# Mutating a minibinder against a 4-fold beta flower domain

The target was a 4-fold beta flower domain-containing protein from Hyphomicrobiales.

Target sequence: MDFHDQNGRATHYIDQGGVLYTWAGMAVGVLYGSDLYDNQGNQIGIVESGWIRDLSGDAVAFARGASGGPLPPVTKVQPVKGVPEVPPVPAVPAIPQVRAVPSLRWSGYSLDDILHVR

Starting binder sequence: DSDFPYEFYREIMENMARAFRERAEELKESGADPADVEKFERKQRRYFEQLERAMEEARRRRRRS

This is the structural model for those sequences.
Amino acid sequence: MDFHDQNGRATHYIDQGGVLYTWAGMAVGVLYGSDLYDNQGNQIGIVESGWIRDLSGDAVAFARGASGGPLPPVTKVQPVKGVPEVPPVPAVPAIPQVRAVPSLRWSGYSLDDILHVR
Amino acid sequence: DSDFPYEFYREIMENMARAFRERAEELKESGADPADVEKFERKQRRYFEQLERAMEEARRRRRRS
């Protein structure tokens, strides 16, 4: 599932193994159910209905066909994906937070911001 | 609560077993150099060894309480 930022640029994707990759193929996170974790075991967000949302429920990124969020921009031409790395085994995870109510707003943070803040 | 780290790693292991098998098949079908396929397969085995250790540590933690 390919994710686009607020400007419609493809930046990340989640593969069938539930790993979040940058477009260059760097493994930066992992899914557990709908809960998105960084490699240090911190929950950074939630994936639902084609949206990646921050822990406040605000939209961070979208896949084509996403519903229940802000109006997504037209997606730009996708570059060729880099070769994905074998991901690291993540550190011991924190218990996921109670899910925030999804909002119709864009987050003030990008996905890269959330991943680097942890 | 004490089951969560074990269940987290178990779900990851199940998902990754499927994803790595598919990727290995894609590499072979693309005509990749056999040395590159072997390198990928070694990294895959190392990943699962590390994951199994993480799962065992999570299970041991439960037994200590």
């Amino acid at each position: 599932m390919d994710f686009h930022d607020q400007n419609g640029r493809a930046t990340h994707y989640i593969d069938q193994g539930g790993v979040l990759y940058t477009w260059a193929g760097m493994a930066v996170g992992v899914l557990y159910g709908s809960d998105l974790y960084d490699n240090q075991g911190n929950q950074i967000g939630i994936v639902e209905s084609g949206w990646i949302r921050d822990l406040s429920g605000d939209a961070v990124a979208f896949a084509r066909g996403a519903s229940g969020g802000p109006l997504p921009p037209v997606t730009k031409v996708q570059p060729v994906k880099g070769v994905p790395e074998v991901p690291p085994v993540p550190a011991v995870p924190a218990i996921p937070q109670v899910r925030a109510v999804p909002s119709l707003r864009w987050s003030g943070y990008s996905l890269d911001d959330i991943l680097h803040v942890r | 609560d004490s089951d969560f780290p074990y269940e987290f790693y178990r779900e990851i292991m199940e998902n990754m077993a499927r994803a790595f098998r598919e990727r290995a098949e894609e590499l072979k079908e693309s005509g990749a150099d056999p040395a590159d396929v072997e390198k990928f397969e070694r990294k895959q085995r190392r990943y699962f060894e590390q994951l199994e250790r993480a799962m065992e540590e999570a299970r041991r933690r439960r037994r200590r309480s």

All structures and binding changes were computed predictions, not laboratory measurements.

## 1. Glu11Asp/Tyr47Ala

Predicted binding after Glu11Asp/Tyr47Ala was worse than that of the starting binder, which remained the working design. No reliable complex emerged. Binder Glu11, on helix 1, had touched target Tyr32 and hydrogen-bonded to the Gly33 backbone. Binder Tyr47, on helix 2, had covered the target loop from Val86 to Val89, a nonpolar surface probably too broad for alanine.

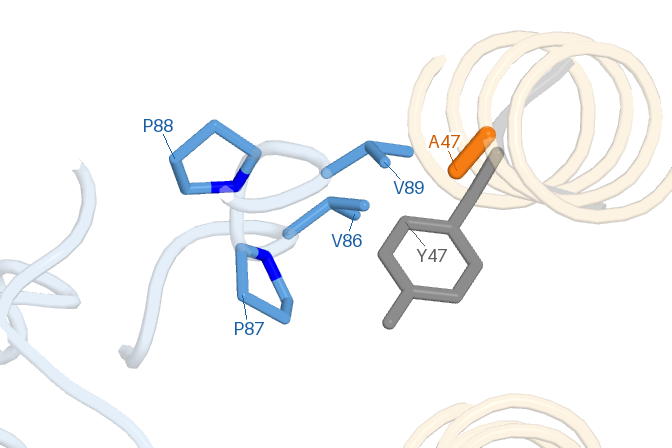
Tyr47Ala beside target Val86 to Val89, with the old side chain gray, the new one orange and target residues blue. Here and below, any dashes link polar atoms that lie close in one sampled model; some don't hold up in repeat predictions, and the text doesn't count them.

## 2. Phe8Leu/Phe20Leu

Applied to the working design, Phe8Leu/Phe20Leu strongly disfavored predicted binding. The variant could not be placed with confidence. On helix 1, Phe8 had nestled among target Tyr32, Tyr37, Pro90 and Pro93, while Phe20 met Val86 and Pro87. Leucine is hydrophobic but lacks the flat aromatic face that stacks well against proline.

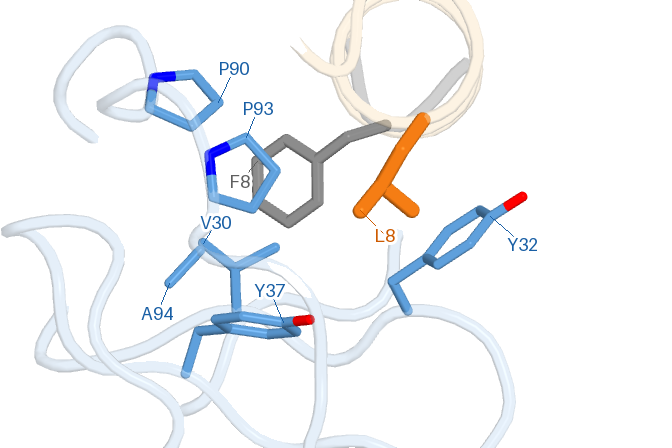
Phe8Leu among target Val30, Tyr32, Tyr37, Pro90, Pro93 and Ala94.

## 3. Glu11Gln/Tyr47Ser

For Glu11Gln/Tyr47Ser, predicted binding moved sharply downward. The pose was uncertain. Glutamine kept glutamate's length, whereas small, polar serine seemed a poor replacement for a ring lying across the target's valines and prolines.

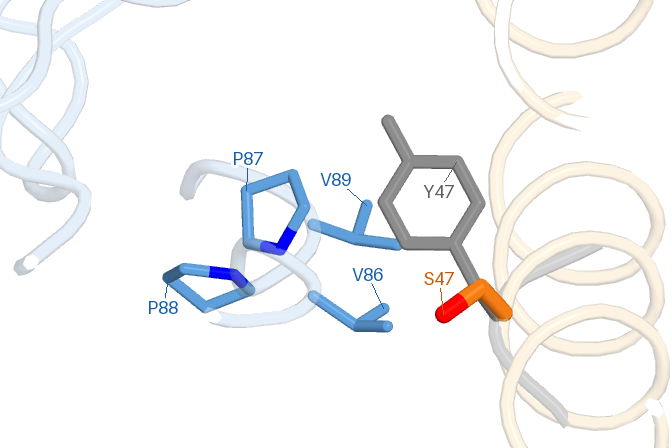
Tyr47Ser, laid onto the earlier pose, beside target Val86 to Val89.

## 4. Phe8Ser/Phe20Tyr

With Phe8Ser/Phe20Tyr applied, modelled binding was greatly reduced. No dependable arrangement was found. Serine presumably left the target's tyrosine and proline patch uncovered, though the hydroxyl added at binder position 20 could also have contributed.

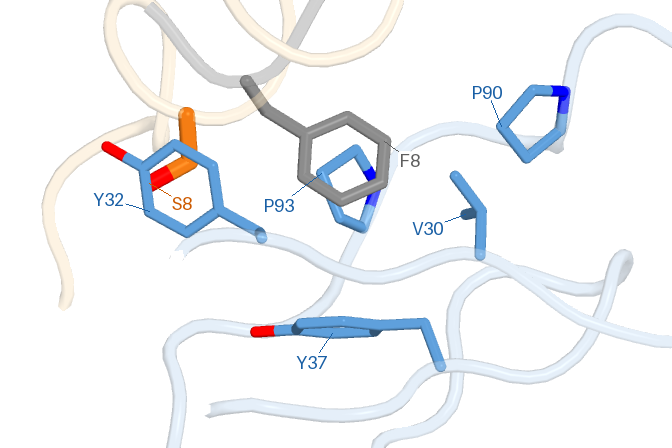
Phe8Ser, laid onto the earlier pose, near target Tyr32, Tyr37, Pro90 and Pro93.

## 5. Glu11Ser/Ile12Lys

When Glu11Ser/Ile12Lys was made on helix 1, predicted binding stayed about level, and the pair was not kept. Ser11 still touched target Tyr32 but lost the Gly33 hydrogen bond. Lys12 retained isoleucine's contact with target Val30 and traded Pro90 for a hydrogen bond to the Gly17 backbone. Binder Pro5 and Tyr9 gained contact with target Val92, and Phe8 with Val30, perhaps offsetting the losses.

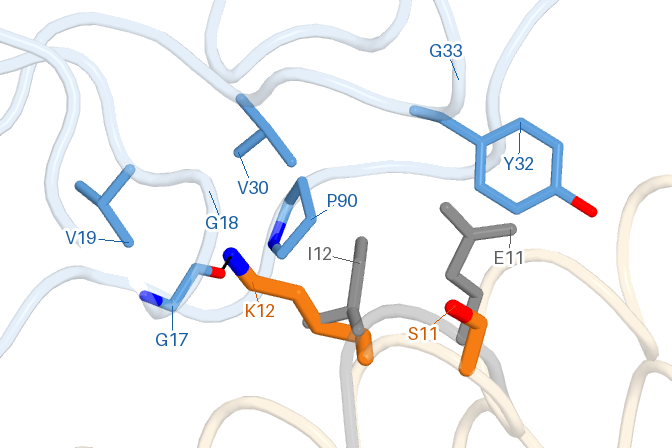
Glu11Ser/Ile12Lys near target Gly17, Val30, Tyr32, Gly33 and Pro90.

## 6. Phe40Ile/Tyr47Ile

The binder carrying Phe40Ile/Tyr47Ile fell far short of the working design in predicted binding. Its placement was unresolved. Both original helix 2 rings had rested against target Val86. Isoleucine is shorter and branches near the backbone, so it may have reached the loop poorly.

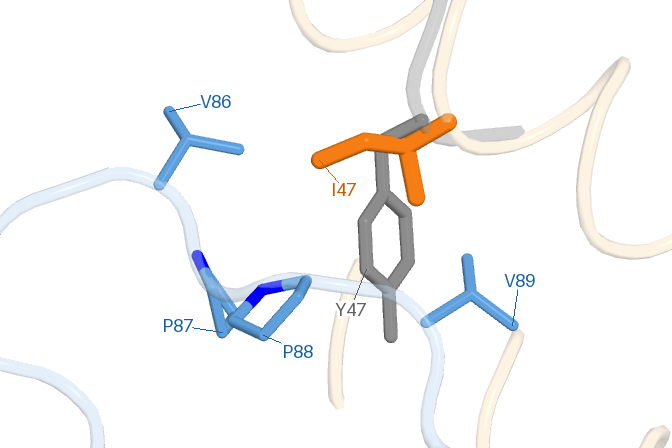
Tyr47Ile, laid onto the earlier pose, beside target Val86 to Val89.

## 7. Phe4Val/Phe8Ile/Asn15Asp

Predicted binding after Phe4Val/Phe8Ile/Asn15Asp was far worse than the working design's. No trustworthy pose remained. Binder Phe4, early in helix 1, had spanned target Tyr32 and Pro93 through Pro96, while binder Asn15 had touched Gly17. Losing neighboring rings was a plausible cause, but the new negative charge could not be excluded.

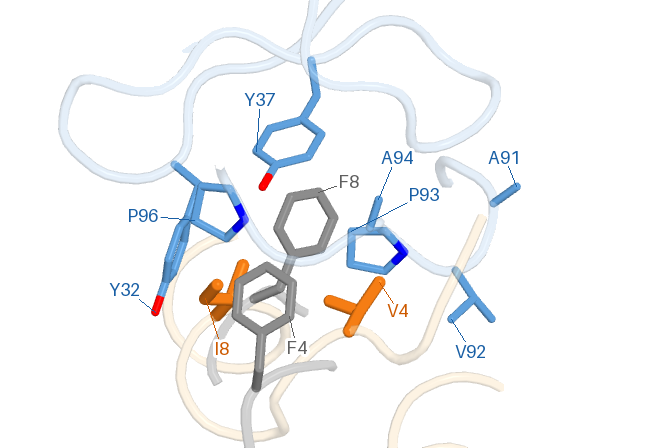
Phe4Val/Phe8Ile, laid onto the earlier pose, near target Tyr32, Tyr37, Pro93 and Pro96.

## 8. Phe4Tyr/Asn15Ser

Introducing Phe4Tyr/Asn15Ser strongly disfavored modelled binding. With no credible complex, contacts could not explain why such modest changes cost so much. The added hydroxyl may have suited Phe4's site poorly, or serine may have been too short to reach target Gly17.

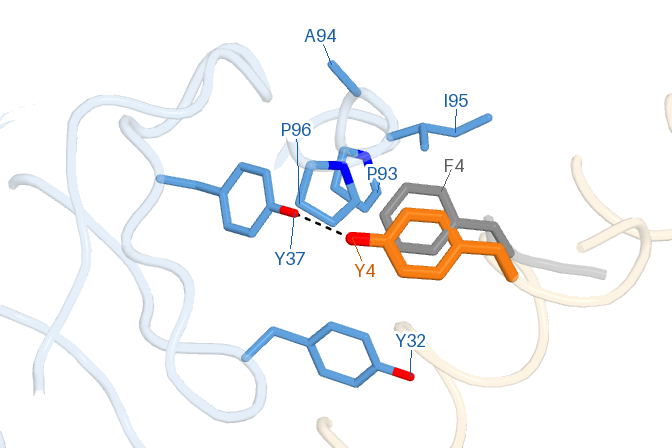
Phe4Tyr beside target Tyr32, Tyr37 and Pro93 to Pro96.

## 9. Asn15Gln/Glu22Asp

For Asn15Gln/Glu22Asp, predicted binding showed no clear movement, and the working design stood. The longer Gln15 hydrogen-bonded to the backbones of target Gly17 and Leu31 and touched Tyr32. Further along helix 1, Asp22 lost glutamate's glancing contact with target Gln16. The pose also changed, making the new bonds hard to judge alone.

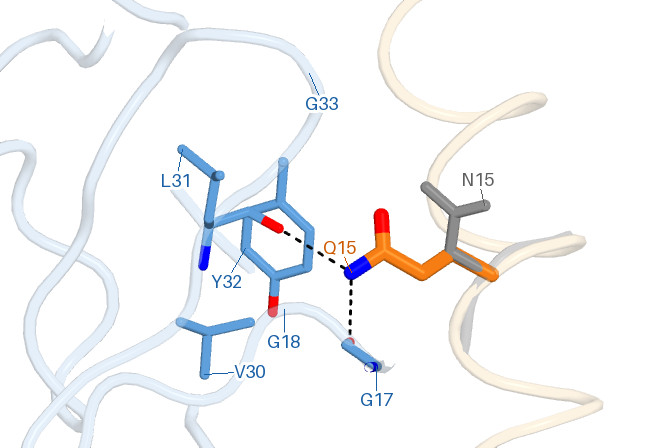
Asn15Gln near target Gly17, Leu31 and Tyr32, with the old binder laid onto the new pose.

## 10. Phe4Asn/Arg18Pro

With Phe4Asn/Arg18Pro applied, binding was predicted to be reduced. Asn4 only grazed target Tyr32, abandoning Pro93 through Pro96. Pro18 lost arginine's faint contact with target Gln16 and may have strained helix 1. Binder Phe8 lost target Tyr37, and Tyr9 lost Pro93 and its Ala91 hydrogen bond. New contacts with target Val92 and a salt bridge from binder Arg23 to target Asp15 apparently did not compensate.

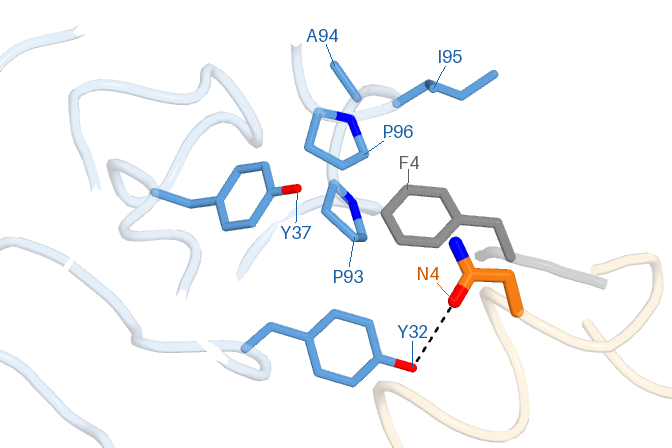
Phe4Asn beside target Tyr32, Tyr37 and Pro93 to Pro96.

## 11. Glu22Ala/Tyr47Met

When Glu22Ala/Tyr47Met was made, predicted binding went up, and this became the working design. Met47 kept target Val86 and Val89 but released Pro87 and Pro88, while Ala22 made no lasting target contact. Binder Phe8 gained target Val30, but Glu11 lost its Gly33 bond, Ile12 lost Pro90 and Met16 lost Gly17. These contacts did not explain the gain. Flexible methionine may have fitted the valines well, or alanine may have steadied helix 1.

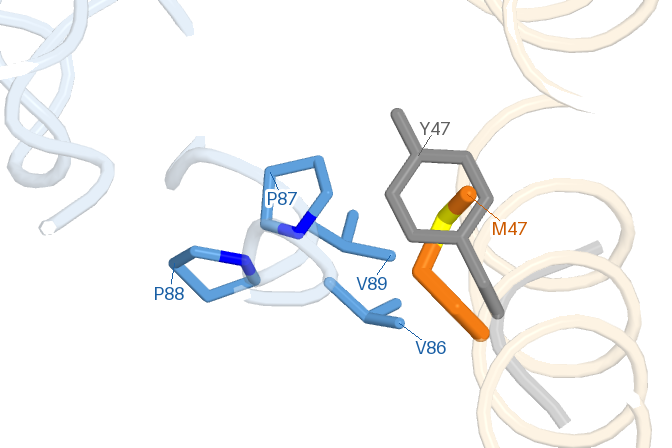
Tyr47Met beside target Val86 to Val89.

## 12. Asp1Ser/Glu11Asp

The binder carrying Asp1Ser/Glu11Asp outperformed the working design in predicted binding and replaced it. Position 1, at the binder's tip, stayed clear of the target. Asp11 touched target Tyr32 as glutamate had, and binder Ile12 regained Pro90, a small change that left the cause uncertain. Aspartate's acceptability here pointed to Tyr47Ala as the likelier liability in design 1.

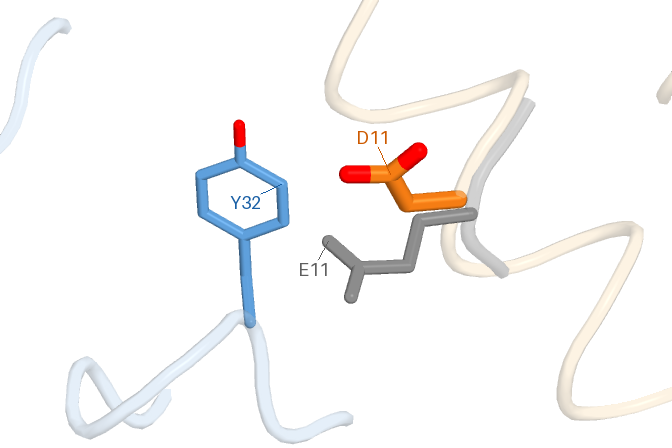
Glu11Asp beside target Tyr32.

## 13. Tyr9Phe/Phe20Trp

Predicted binding after Tyr9Phe/Phe20Trp was far worse than the working design's. On helix 1, Tyr9 had hydrogen-bonded to the backbones of target Pro90, Ala91 and Val92. Phe9 lay against the same loop but, lacking the hydroxyl, lost those bonds. Trp20 kept target Val86 and Pro87, binder Asp11 gained a hydrogen bond to Tyr32, and Phe4 lost Ala94. The missing hydroxyl seemed the likeliest cause, although tryptophan's bulk was not tested separately.

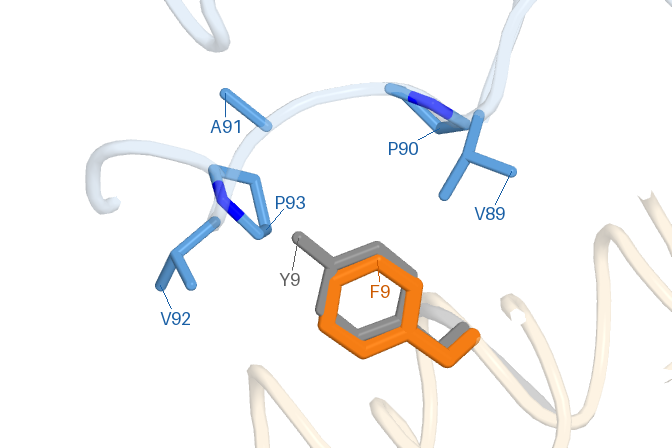
Tyr9Phe beside target Val89 to Pro93.

## 14. Ile12Ala/Met16Ala

Applied to the working design, Ile12Ala/Met16Ala strongly disfavored predicted binding. The binder's position became uncertain. Ile12 had touched target Val30 and Pro90, and Met16 had touched Val19 and Pro87, so each linked a strand to the proline-rich loop. Alanines probably left a gap there, whereas the lysine tolerated in design 5 still offered a long carbon chain.

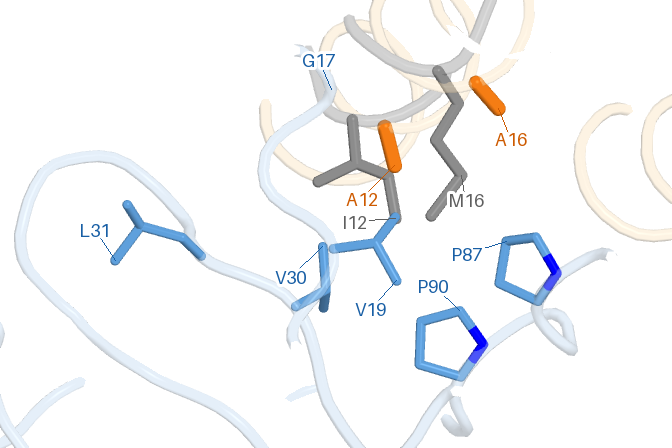
Ile12Ala/Met16Ala, laid onto the earlier pose, near target Val19, Val30, Pro87 and Pro90.

## 15. Phe8Lys/Met47Phe

For Phe8Lys/Met47Phe, predicted binding moved steeply downward. No convincing pose was obtained. Lysine put a charge where the ring had met target Val30, Tyr32, Tyr37, Pro90 and Pro93. Because Phe47 resembled the original tyrosine, position 8 was the stronger suspect.

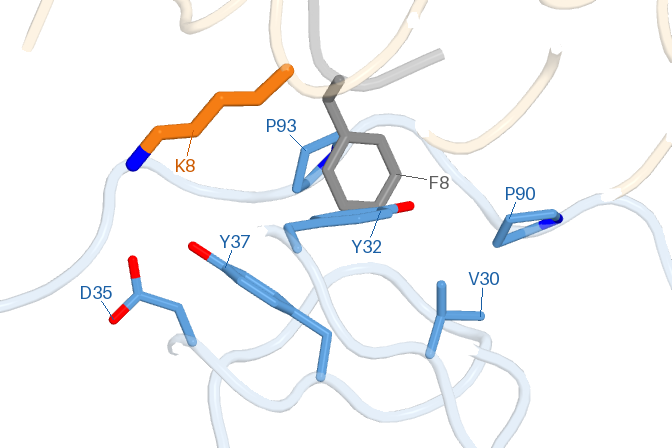
Phe8Lys among target Val30, Tyr32, Asp35, Tyr37, Pro90 and Pro93.

## 16. Asn15Arg/Phe48Leu/Met55Leu

With Asn15Arg/Phe48Leu/Met55Leu applied, predicted binding was enhanced, and all three mutations were kept. Arg15 still touched target Gly17 and added hydrogen bonds to the Gly17 and Leu31 backbones. Helix 2 positions 48 and 55 had no stable target contact before or after. Binder Phe4 gained target Tyr37, Tyr9 gained Val92 and Asp11 bonded to Tyr32, while Ile12 lost Val30 and Met16 lost Val19 and Pro87. Arginine's reach plausibly helped, but glutamine had made similar bonds without a net gain, and the leucines may have contributed.

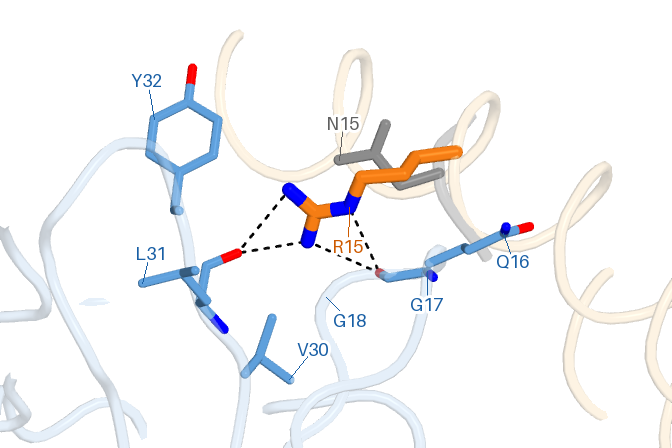
Asn15Arg near target Gly17, Leu31 and Tyr32.

## What the target favored

Design 16 was the best overall, with a confidently modelled interface and far better predicted binding than the start. It carried Asp1Ser/Glu11Asp/Asn15Arg/Glu22Ala/Tyr47Met/Phe48Leu/Met55Leu.

Final binder sequence: SSDFPYEFYRDIMERMARAFRARAEELKESGADPADVEKFERKQRRMLEQLERALEEARRRRRRS

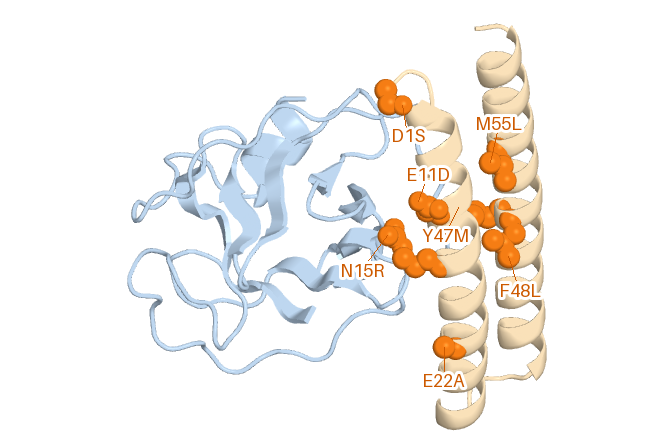
The final complex, with the target pale blue, the binder pale orange and side chains that differ from the start as orange spheres.

Mutations always came in groups, so preferences at single positions remained inferences. The predictions favored phenylalanine at binder positions 4 and 8, against target Tyr32, Tyr37 and nearby prolines, and tyrosine at 9 to bond with the loop backbone. Along target Val86 to Val89, they favored Phe20, Phe40 and methionine at 47, with Lys43 and Leu51 also in contact.

Binder positions 12 and 16 appeared to need substantial carbon chains between them, and position 15 a long hydrogen-bond donor such as arginine. Position 11 accepted several polar residues, with aspartate bonding to target Tyr32, while binder Arg23 paired with target Asp15 in the final model.

The predictions argued against replacing the helix 1 aromatics, even with close relatives, putting small or beta-branched residues at 47, shortening 12 and 16 together, or placing proline within the binding helix.